# An antibody Fv against Clostridium PqqD

The starting design is an antibody Fv that lays CDR-H2 of its heavy chain (HC) along a strand of the target and against the neighbouring helices, with CDR-L3 of its light chain (LC) beside it. The target is coenzyme PQQ synthesis protein D (PqqD) from Clostridium, possibly a single domain of it. Every structure and outcome here is a computer prediction, at best a reasonable guess, and none has been measured.

Target: MEFQNQQLVKWECNNWYIREDKLIQICTQDGGSVILNPVFSNIWVNINYEITLEELWNKVKDSVTWNQFENTIEELKLYNLIYIIDVEDEFNLIFG

Starting design: VH: QVQLVQSGAELKKPGSSVKVSCKASGYTSKGSAINWVKQAPGQGLEWIGRISRNFSMVHYNQDFKDKATLTVDKSTNTAYMELSSLRSEDTAVYYCARSEKFTFDDWGQGTLVTVSS VL: DIQMTQSPSTLSASVGDRVTITCKASENVEDYLSWYQQKPGKAPKLLIYGATNLHTGVPSRFSGSGSGTDFTLTISSLQPDDFATYYCGQSRRLRQTFGQGTKVEVK

Modelled complex:
């Protein structure tokens, strides 16, 4: 894997907590409530506001498969729970 | 072709619970979410919640978080909605519906739940 | 949450009429808008997704237009099979909401 264009993964929704069953619950501003399964919960907490996609994978690769990781990122993005920005694009916003 | 077959009509007393099933056939489980929608007599449609593809997330309309519990049995490809502490305003037809990108592409035939004293 | 308001609530029409139904969102939903048809005693059926795209098997006399907050469903020449109740629904937010419905009935 080459890192010519790194991607940052960021939480879109910051209103969440860890349930008694250790799963993540997210409360969205539009009146929704989302409960993540164990795989998604594990990946979610390791984002810790923002992280590169590669660094996130390295933190979870001993506990999830690549397919699980890829599906988690894809679904969280689809439901607007995270967003992904190219490191180059964030740099361009600053120097613009 | 996707088919969603729901369990039969239920007549329930206030304070009881009911569990409605929705069995999917075809290629629904891999890339699809299963949603639940309420339609009270003579009323429109109200989204209750969904179980996302691969059963990774459960989404609830905040108005139903203390009323509905959504689960799935992967072995039978069957989704369930349990309604607790039934009251007369819970009388409705309940639909399950498959979605790909948040549109409700395929619908079950509906299950009438009647709550009466 | 996003309120969806349909107009009219009831519409009387004859076969062959051009029918238009409007749907207004309380905030910008972009093109995340769908239209559904429901006949008495039946489940809803998806007609239009993404504001303008016909779902598979839907006759070409149905069309959707609009974006943002104002949307229209048009039936270019009403057929006997088209007497039904029509709902719009938004999916811009995780909490999906529907319009109250528009009943198209025989004049």
């Amino acid at each position: 894997m080459e890192f010519q264009n790194q991607q940052l993964v960021k939480w879109e929704c910051n209103n969440w907590y860890i349930r008694e069953d250790k799963l993540i619950q997210i409360c969205t501003q539009d009146g929704g409530s989302v409960i993540l399964n164990p795989v998604f919960s594990n990946i979610w907490v390791n984002i810790n506001y923002e992280i590169t996609l590669e660094e996130l994978w390295n933190k979870v690769k001993d506990s999830v498969t690549w397919n699980q990781f890829e599906n988690t990122i894809e679904e969280l993005k689809l439901y607007n729970l995270i967003y992904i920005i190219d490191v180059e694009d964030e740099f361009n916003l600053i120097f613009g | 072709q996707v088919q969603l077959v729901q369990s039969g009509a239920e007549l329930k007393k206030p304070g009881s619970s009911v569990k409605v099933s929705c069995k999917a056939s075809g290629y629904t489980s891999k890339g699809s979410a299963i949603n639940w929608v309420k339609q009270a007599p003579g009323q429109g449609l109200e989204w209750i919640g969904r179980i996302s593809r691969n059963f990774s997330m459960v989404h609830y309309n905040q108005d139903f978080k203390d009323k509905a519990t959504l689960t799935v049995d992967k072995s039978t490809n069957t989704a369930y909605m349990e309604l607790s502490s039934l009251r007369s305003e819970d009388t409705a037809v309940y639909y399950c519906a498959r979605s790909e990108k948040f549109t409700f592409d395929d619908w079950g035939q509906g299950t009438l739940v009647t709550v009466s004293s | 949450d996003i309120q969806m308001t349909q107009s009219p609530s009831t519409l009387s029409a004859s076969v062959g009429d051009r029918v238009t139904i409007t749907c207004k969102a309380s905030e910008n939903v972009e093109d995340y808008l769908s239209w559904y048809q429901q006949k008495p005693g039946k489940a809803p059926k998806l007609l239009i997704y993404g504001a303008t795209n016909l779902h598979t098997g839907v006759p070409s006399r149905f069309s959707g237009s609009g974006s943002g907050t104002d949307f229209t469903l048009t039936i270019s020449s009403l057929q006997p099979d088209d007497f039904a109740t029509y709902y719009c629904g938004q999916s811009r937010r995780l909490r999906q909401t529907f319009g109250q419905g528009t009943k198209v009935e025989v004049k």

Numbering runs sequentially along each chain, without an antibody scheme. Binder residues are marked HC or LC, and unmarked residues are the target's. HC S56, HC V58, HC Y60 and HC Q62 form backbone hydrogen bonds along the stretch from G31 to N37. HC M57 lies between strand and helices, HC F102 rests on L78 and Y79, and CDR-L3 meets D30. Each mutant is compared with the template, the best design so far, which at first is the starting design.

## CDR-H2 along the strand and helices

What does HC V58L do? This CDR-H2 valine pairs with I35 through the backbone. Predicted binding is unchanged, and the template stays. Leucine keeps the same hydrogen bond, which probably depends little on the side chain.

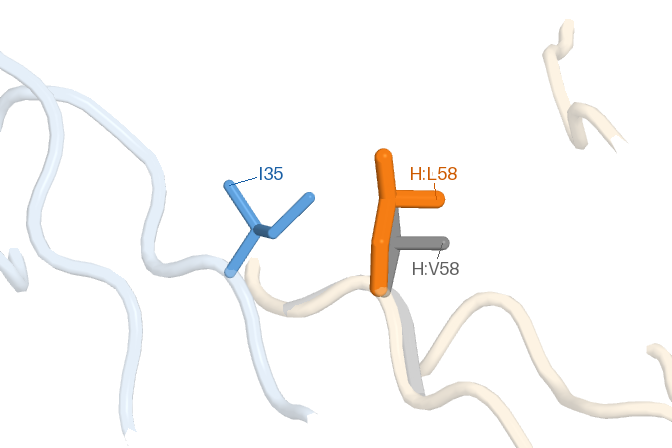
HC V58L beside target I35, with the old side chain gray, the new one orange and target residues blue. Here and below, any dashes link polar atoms that lie close in one sampled model; only those that persist from model to model count as bonds in the text.

How does HC R53Y fare? The CDR-H2 arginine forms salt bridges with E74 and E75 on a helix. There is no clear predicted gain or loss, so arginine stays. Tyrosine only grazes E75, but HC K30 now reaches N71 and forms a salt bridge with E74, perhaps making up the difference.

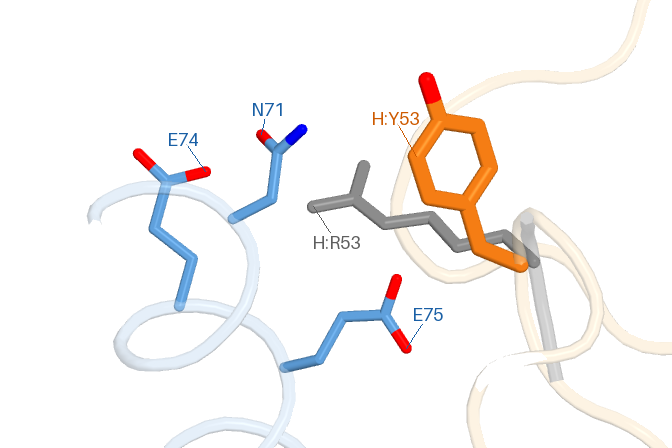
HC R53Y with target N71, E74 and E75.

What about HC N54R, next door? The asparagine only brushes N71. Predicted binding is much weaker, and the mutant is dropped. It has no reliable pose, so contacts cannot explain the loss. A long, charged side chain may not suit this turn of the loop.

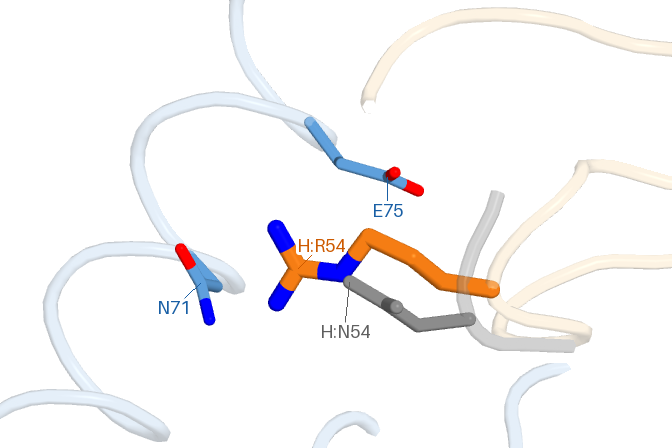
HC N54R with target N71 and E75.

And HC R53I? This again replaces the arginine that pairs with E74 and E75. The result is a large predicted loss, and arginine remains. The mutant cannot be placed with confidence. Since tyrosine is tolerated, lost charge alone is an unlikely cause; isoleucine's branched, wholly nonpolar side chain may fit the loop or its acidic surroundings poorly.

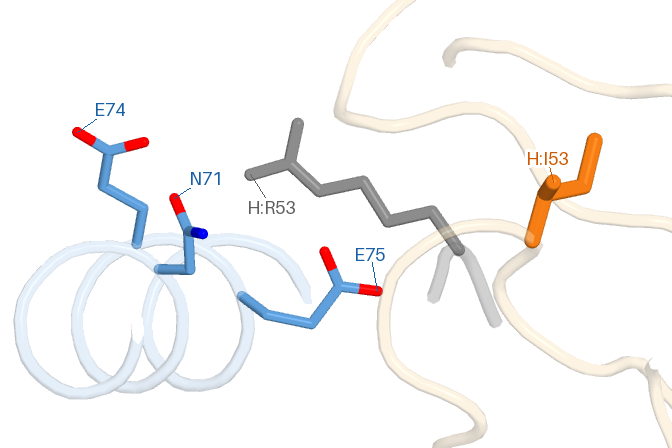
HC R53I with target N71, E74 and E75.

What happens with HC S56G + M57V + V58L? The serine pairs with the N37 backbone, touches F40 and hydrogen-bonds to E75. The methionine contacts V34, L36, F40, E75 and Y79, and the valine pairs with I35. Predicted binding is improved, and this mutant becomes the template.

Both backbone pairings survive. HC V57 sits against F40, Y79 and L81, and HC L58 adds packing on I35. HC R53 lets go of E75, while HC N54 reaches N71 and E75 and HC K30 pairs with E74. Smaller residues at HC 56 and 57 may let the loop settle better, but no single substitution can take the credit, and HC V58L alone was neutral.

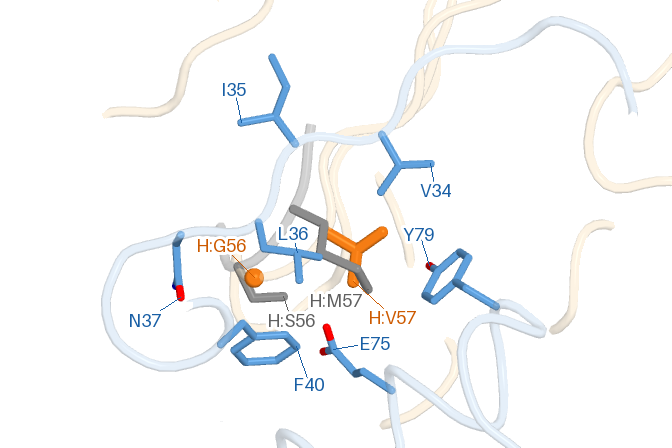
HC S56G and M57V with target V34, I35, L36, N37, F40, E75 and Y79.

What is the effect of HC F55S? This CDR-H2 phenylalanine holds N37 through a backbone hydrogen bond. Predicted binding is sharply reduced, and the template stands. Serine keeps that bond, touches F40 and hydrogen-bonds to E75, but the pose shifts. HC K30 loses E74, HC S52 loses E75 and HC R50 loses Y79, which may outweigh the new contacts.

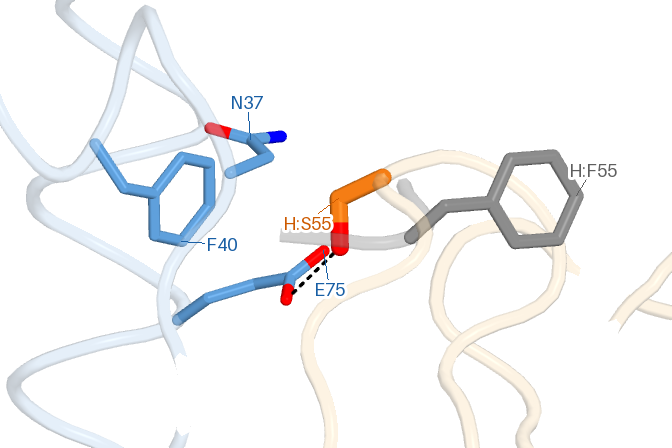
HC F55S with target N37, F40 and E75.

## The loops around E75, L78 and Y79

How does HC G31S + S52R + G56P turn out? HC G31, in CDR-H1, scarcely reaches L78. HC S52 hydrogen-bonds to E75 and touches Y79, and HC G56 pairs with N37. Predicted binding is far weaker, so none is kept. No dependable pose emerges. Arginine may crowd the helix, or proline, which lacks a backbone NH, may disturb the pairing, but their effects cannot be separated.

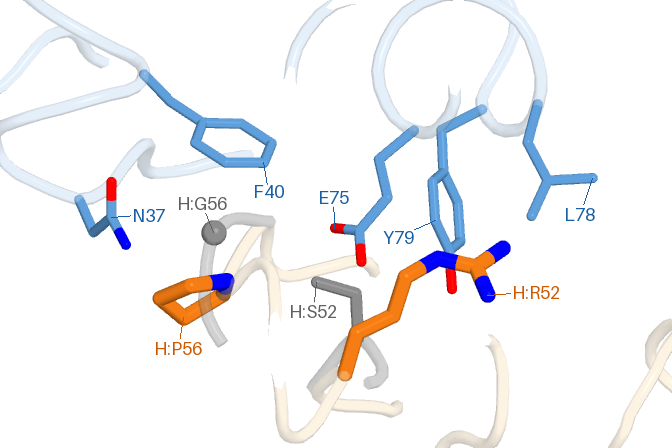
HC S52R and G56P, laid onto the template's pose, with target N37, F40, E75, L78 and Y79.

What does HC F102Y change? The CDR-H3 phenylalanine lies against L78 and Y79. This is a predicted loss, and phenylalanine stays. Tyrosine keeps Y79 but leaves L78, and HC R50 and LC L94 come off Y79, although HC H59 moves onto it. The added hydroxyl may sit badly in this largely nonpolar cluster.

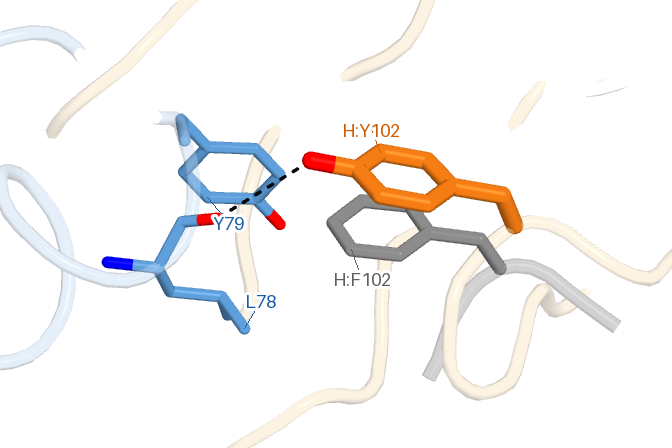
HC F102Y with target L78 and Y79.

What comes of HC G31H? With no side chain, the glycine makes only glancing contact with L78. Predicted binding is stronger, and the template takes on the histidine. Its ring lies against L78, probably covering nonpolar surface that glycine leaves open.

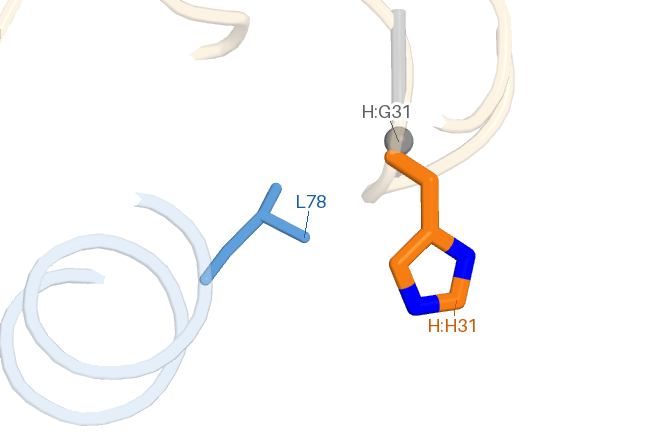
HC G31H with target L78.

How about HC R50K? The arginine, at the base of CDR-H2, rests against Y79. Predicted binding is reduced, so arginine is retained. Lysine finds no stable contact, the pose shifts, and HC S52 loses E75 and Y79, though CDR-H1 gains contacts with N71 and E75. Arginine's flat guanidinium group probably suits the aromatic ring better than lysine's amine.

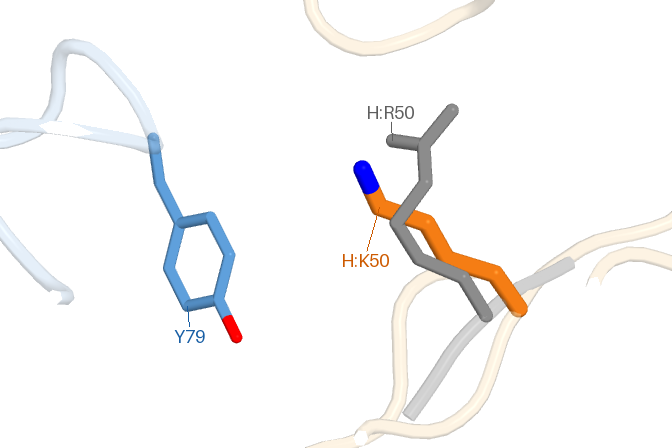
HC R50K with target Y79.

What does HC F55S do with HC H31 present? The phenylalanine still makes its backbone hydrogen bond to N37. This time there is a predicted gain, and the mutant becomes the template. Serine again adds F40 and E75, and the pose again shifts. HC N54 leaves N71 and HC S52 leaves Y79, but HC K30 picks up N71 and HC H31 bonds to E74. The two templates differ only at HC 31, so histidine may steady the shifted pose in a way glycine cannot.

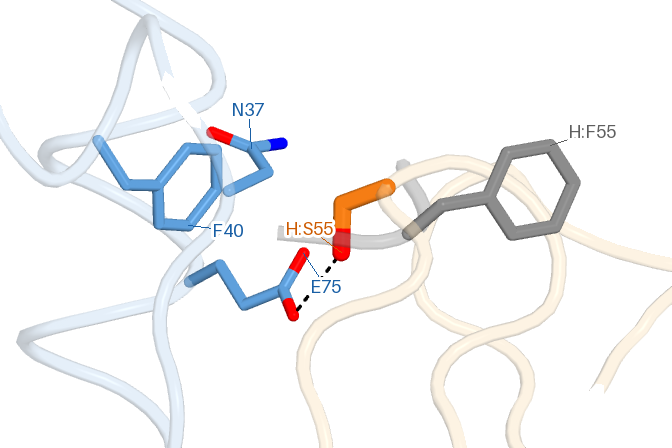
HC F55S with target N37, F40 and E75.

## The CDR3 loops and the CDR-H2 turn

How does LC L94T compare? The CDR-L3 leucine covers T28, G32, S33 and V34 and makes a backbone hydrogen bond to D30. Predicted binding is about the same, and leucine stays. Threonine keeps T28, G32 and the D30 bond, suggesting that the rest of leucine's packing adds little.

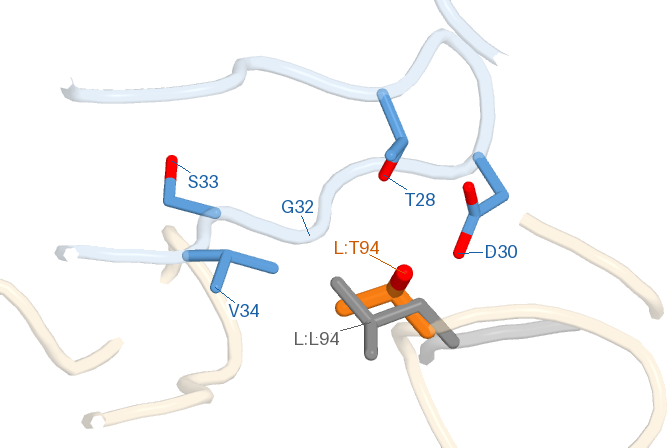
LC L94T with target T28, D30, G32, S33 and V34.

What follows from HC S52Y + HC F102M + LC L94Y? The serine hydrogen-bonds to E75, the phenylalanine touches Y79, and the leucine lies on the strands around D30. Predicted binding falls steeply, and the template is kept. HC Y52 trades the E75 bond for contact with Y79, HC M102 has no lasting contact, and LC Y94 reaches Y79 and L81. HC R50 loses Y79 and HC K101 loses L78. The new rings may crowd the area around Y79, though no substitution can be blamed alone.

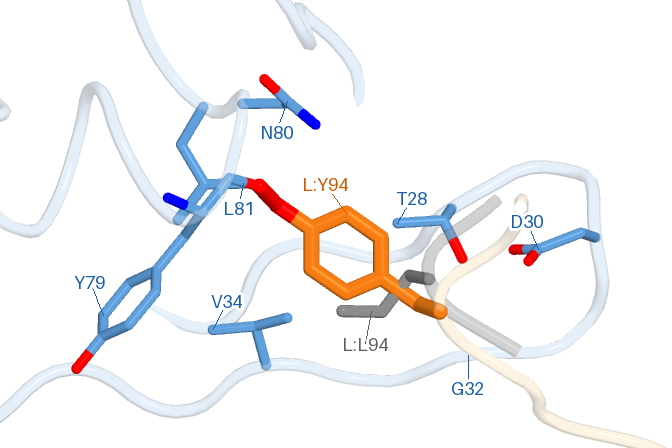
LC L94Y with target T28, D30, G32, V34, Y79, N80 and L81.

What does HC K101R do? The CDR-H3 lysine leans on L78 at the helix's end. Predicted binding is improved, and arginine joins the template. It keeps that packing and adds hydrogen bonds to the L78 backbone and to N80. Its guanidinium group can donate in several directions, which likely suits the exposed acceptors where a helix finishes.

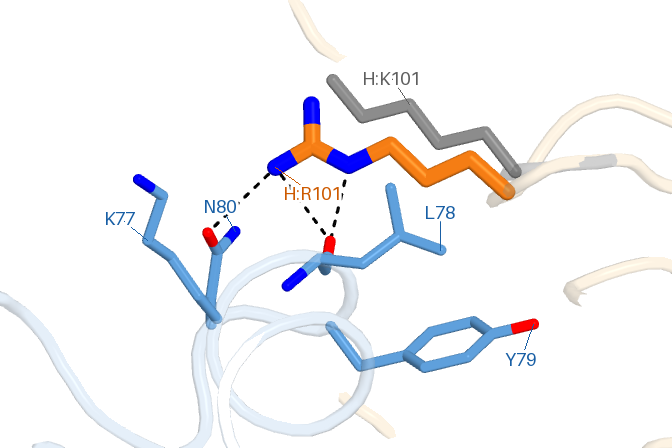
HC K101R with target K77, L78, Y79 and N80.

And HC S55P? The serine bonds to N37 through its backbone, touches F40 and hydrogen-bonds to E75. The predicted loss is large, so serine remains. Proline keeps only the N37 bond, and HC Y60 loses its side-chain contacts with Q25 and S33. The missing hydroxyl and a stiffer turn are both plausible causes.

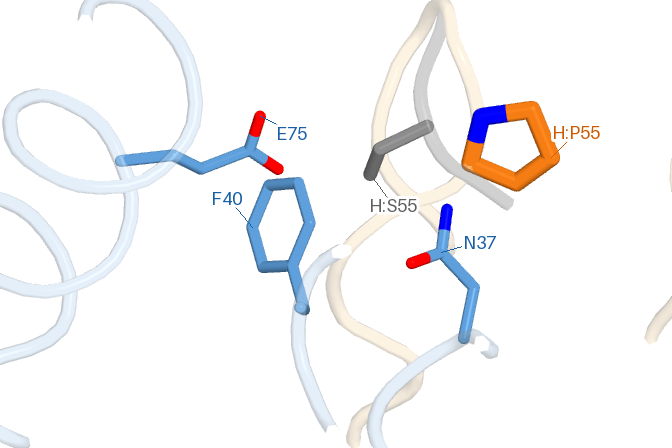
HC S55P with target N37, F40 and E75.

## What the predictions favor on PqqD

The best design carries HC G31H + F55S + S56G + M57V + V58L + K101R, with the LC unchanged. Its predicted binding is much stronger than the starting design's, and its interface is modelled with confidence.

Final design: VH: QVQLVQSGAELKKPGSSVKVSCKASGYTSKHSAINWVKQAPGQGLEWIGRISRNSGVLHYNQDFKDKATLTVDKSTNTAYMELSSLRSEDTAVYYCARSERFTFDDWGQGTLVTVSS VL: DIQMTQSPSTLSASVGDRVTITCKASENVEDYLSWYQQKPGKAPKLLIYGATNLHTGVPSRFSGSGSGTDFTLTISSLQPDDFATYYCGQSRRLRQTFGQGTKVEVK

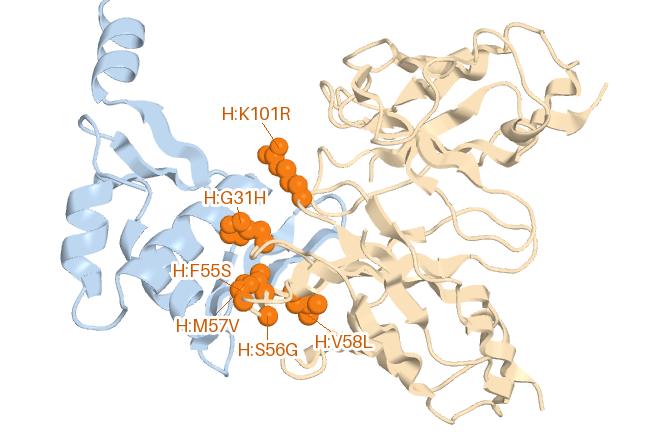
The whole final complex, with the target pale blue, the binder pale orange and side chains that differ from the start as orange spheres.

Along the target's strand, the predictions favor backbone pairing from HC L58, HC Y60 and HC Q62 to I35, S33 and G31. They favor a compact nonpolar HC V57 against L36 and F40, beside HC G56, though those two were only introduced as part of a group. CDR-L3 holds the D30 loop, with leucine or threonine acceptable at LC 94.

On the helix, they favor lysine at HC 30 facing E74, histidine at HC 31 over L78, and small hydroxyl side chains at HC 52 and 55 for E75. Serine at HC 55 helps only with that histidine present. Around Y79, they favor arginine at HC 50 and phenylalanine at HC 102, with arginine at HC 101 reaching L78 and N80.

They disfavor lysine at HC 50, isoleucine at HC 53, arginine at HC 54, proline at HC 55 and tyrosine at HC 102. Bulky residues at HC 52 also look risky, although they appear only alongside other substitutions.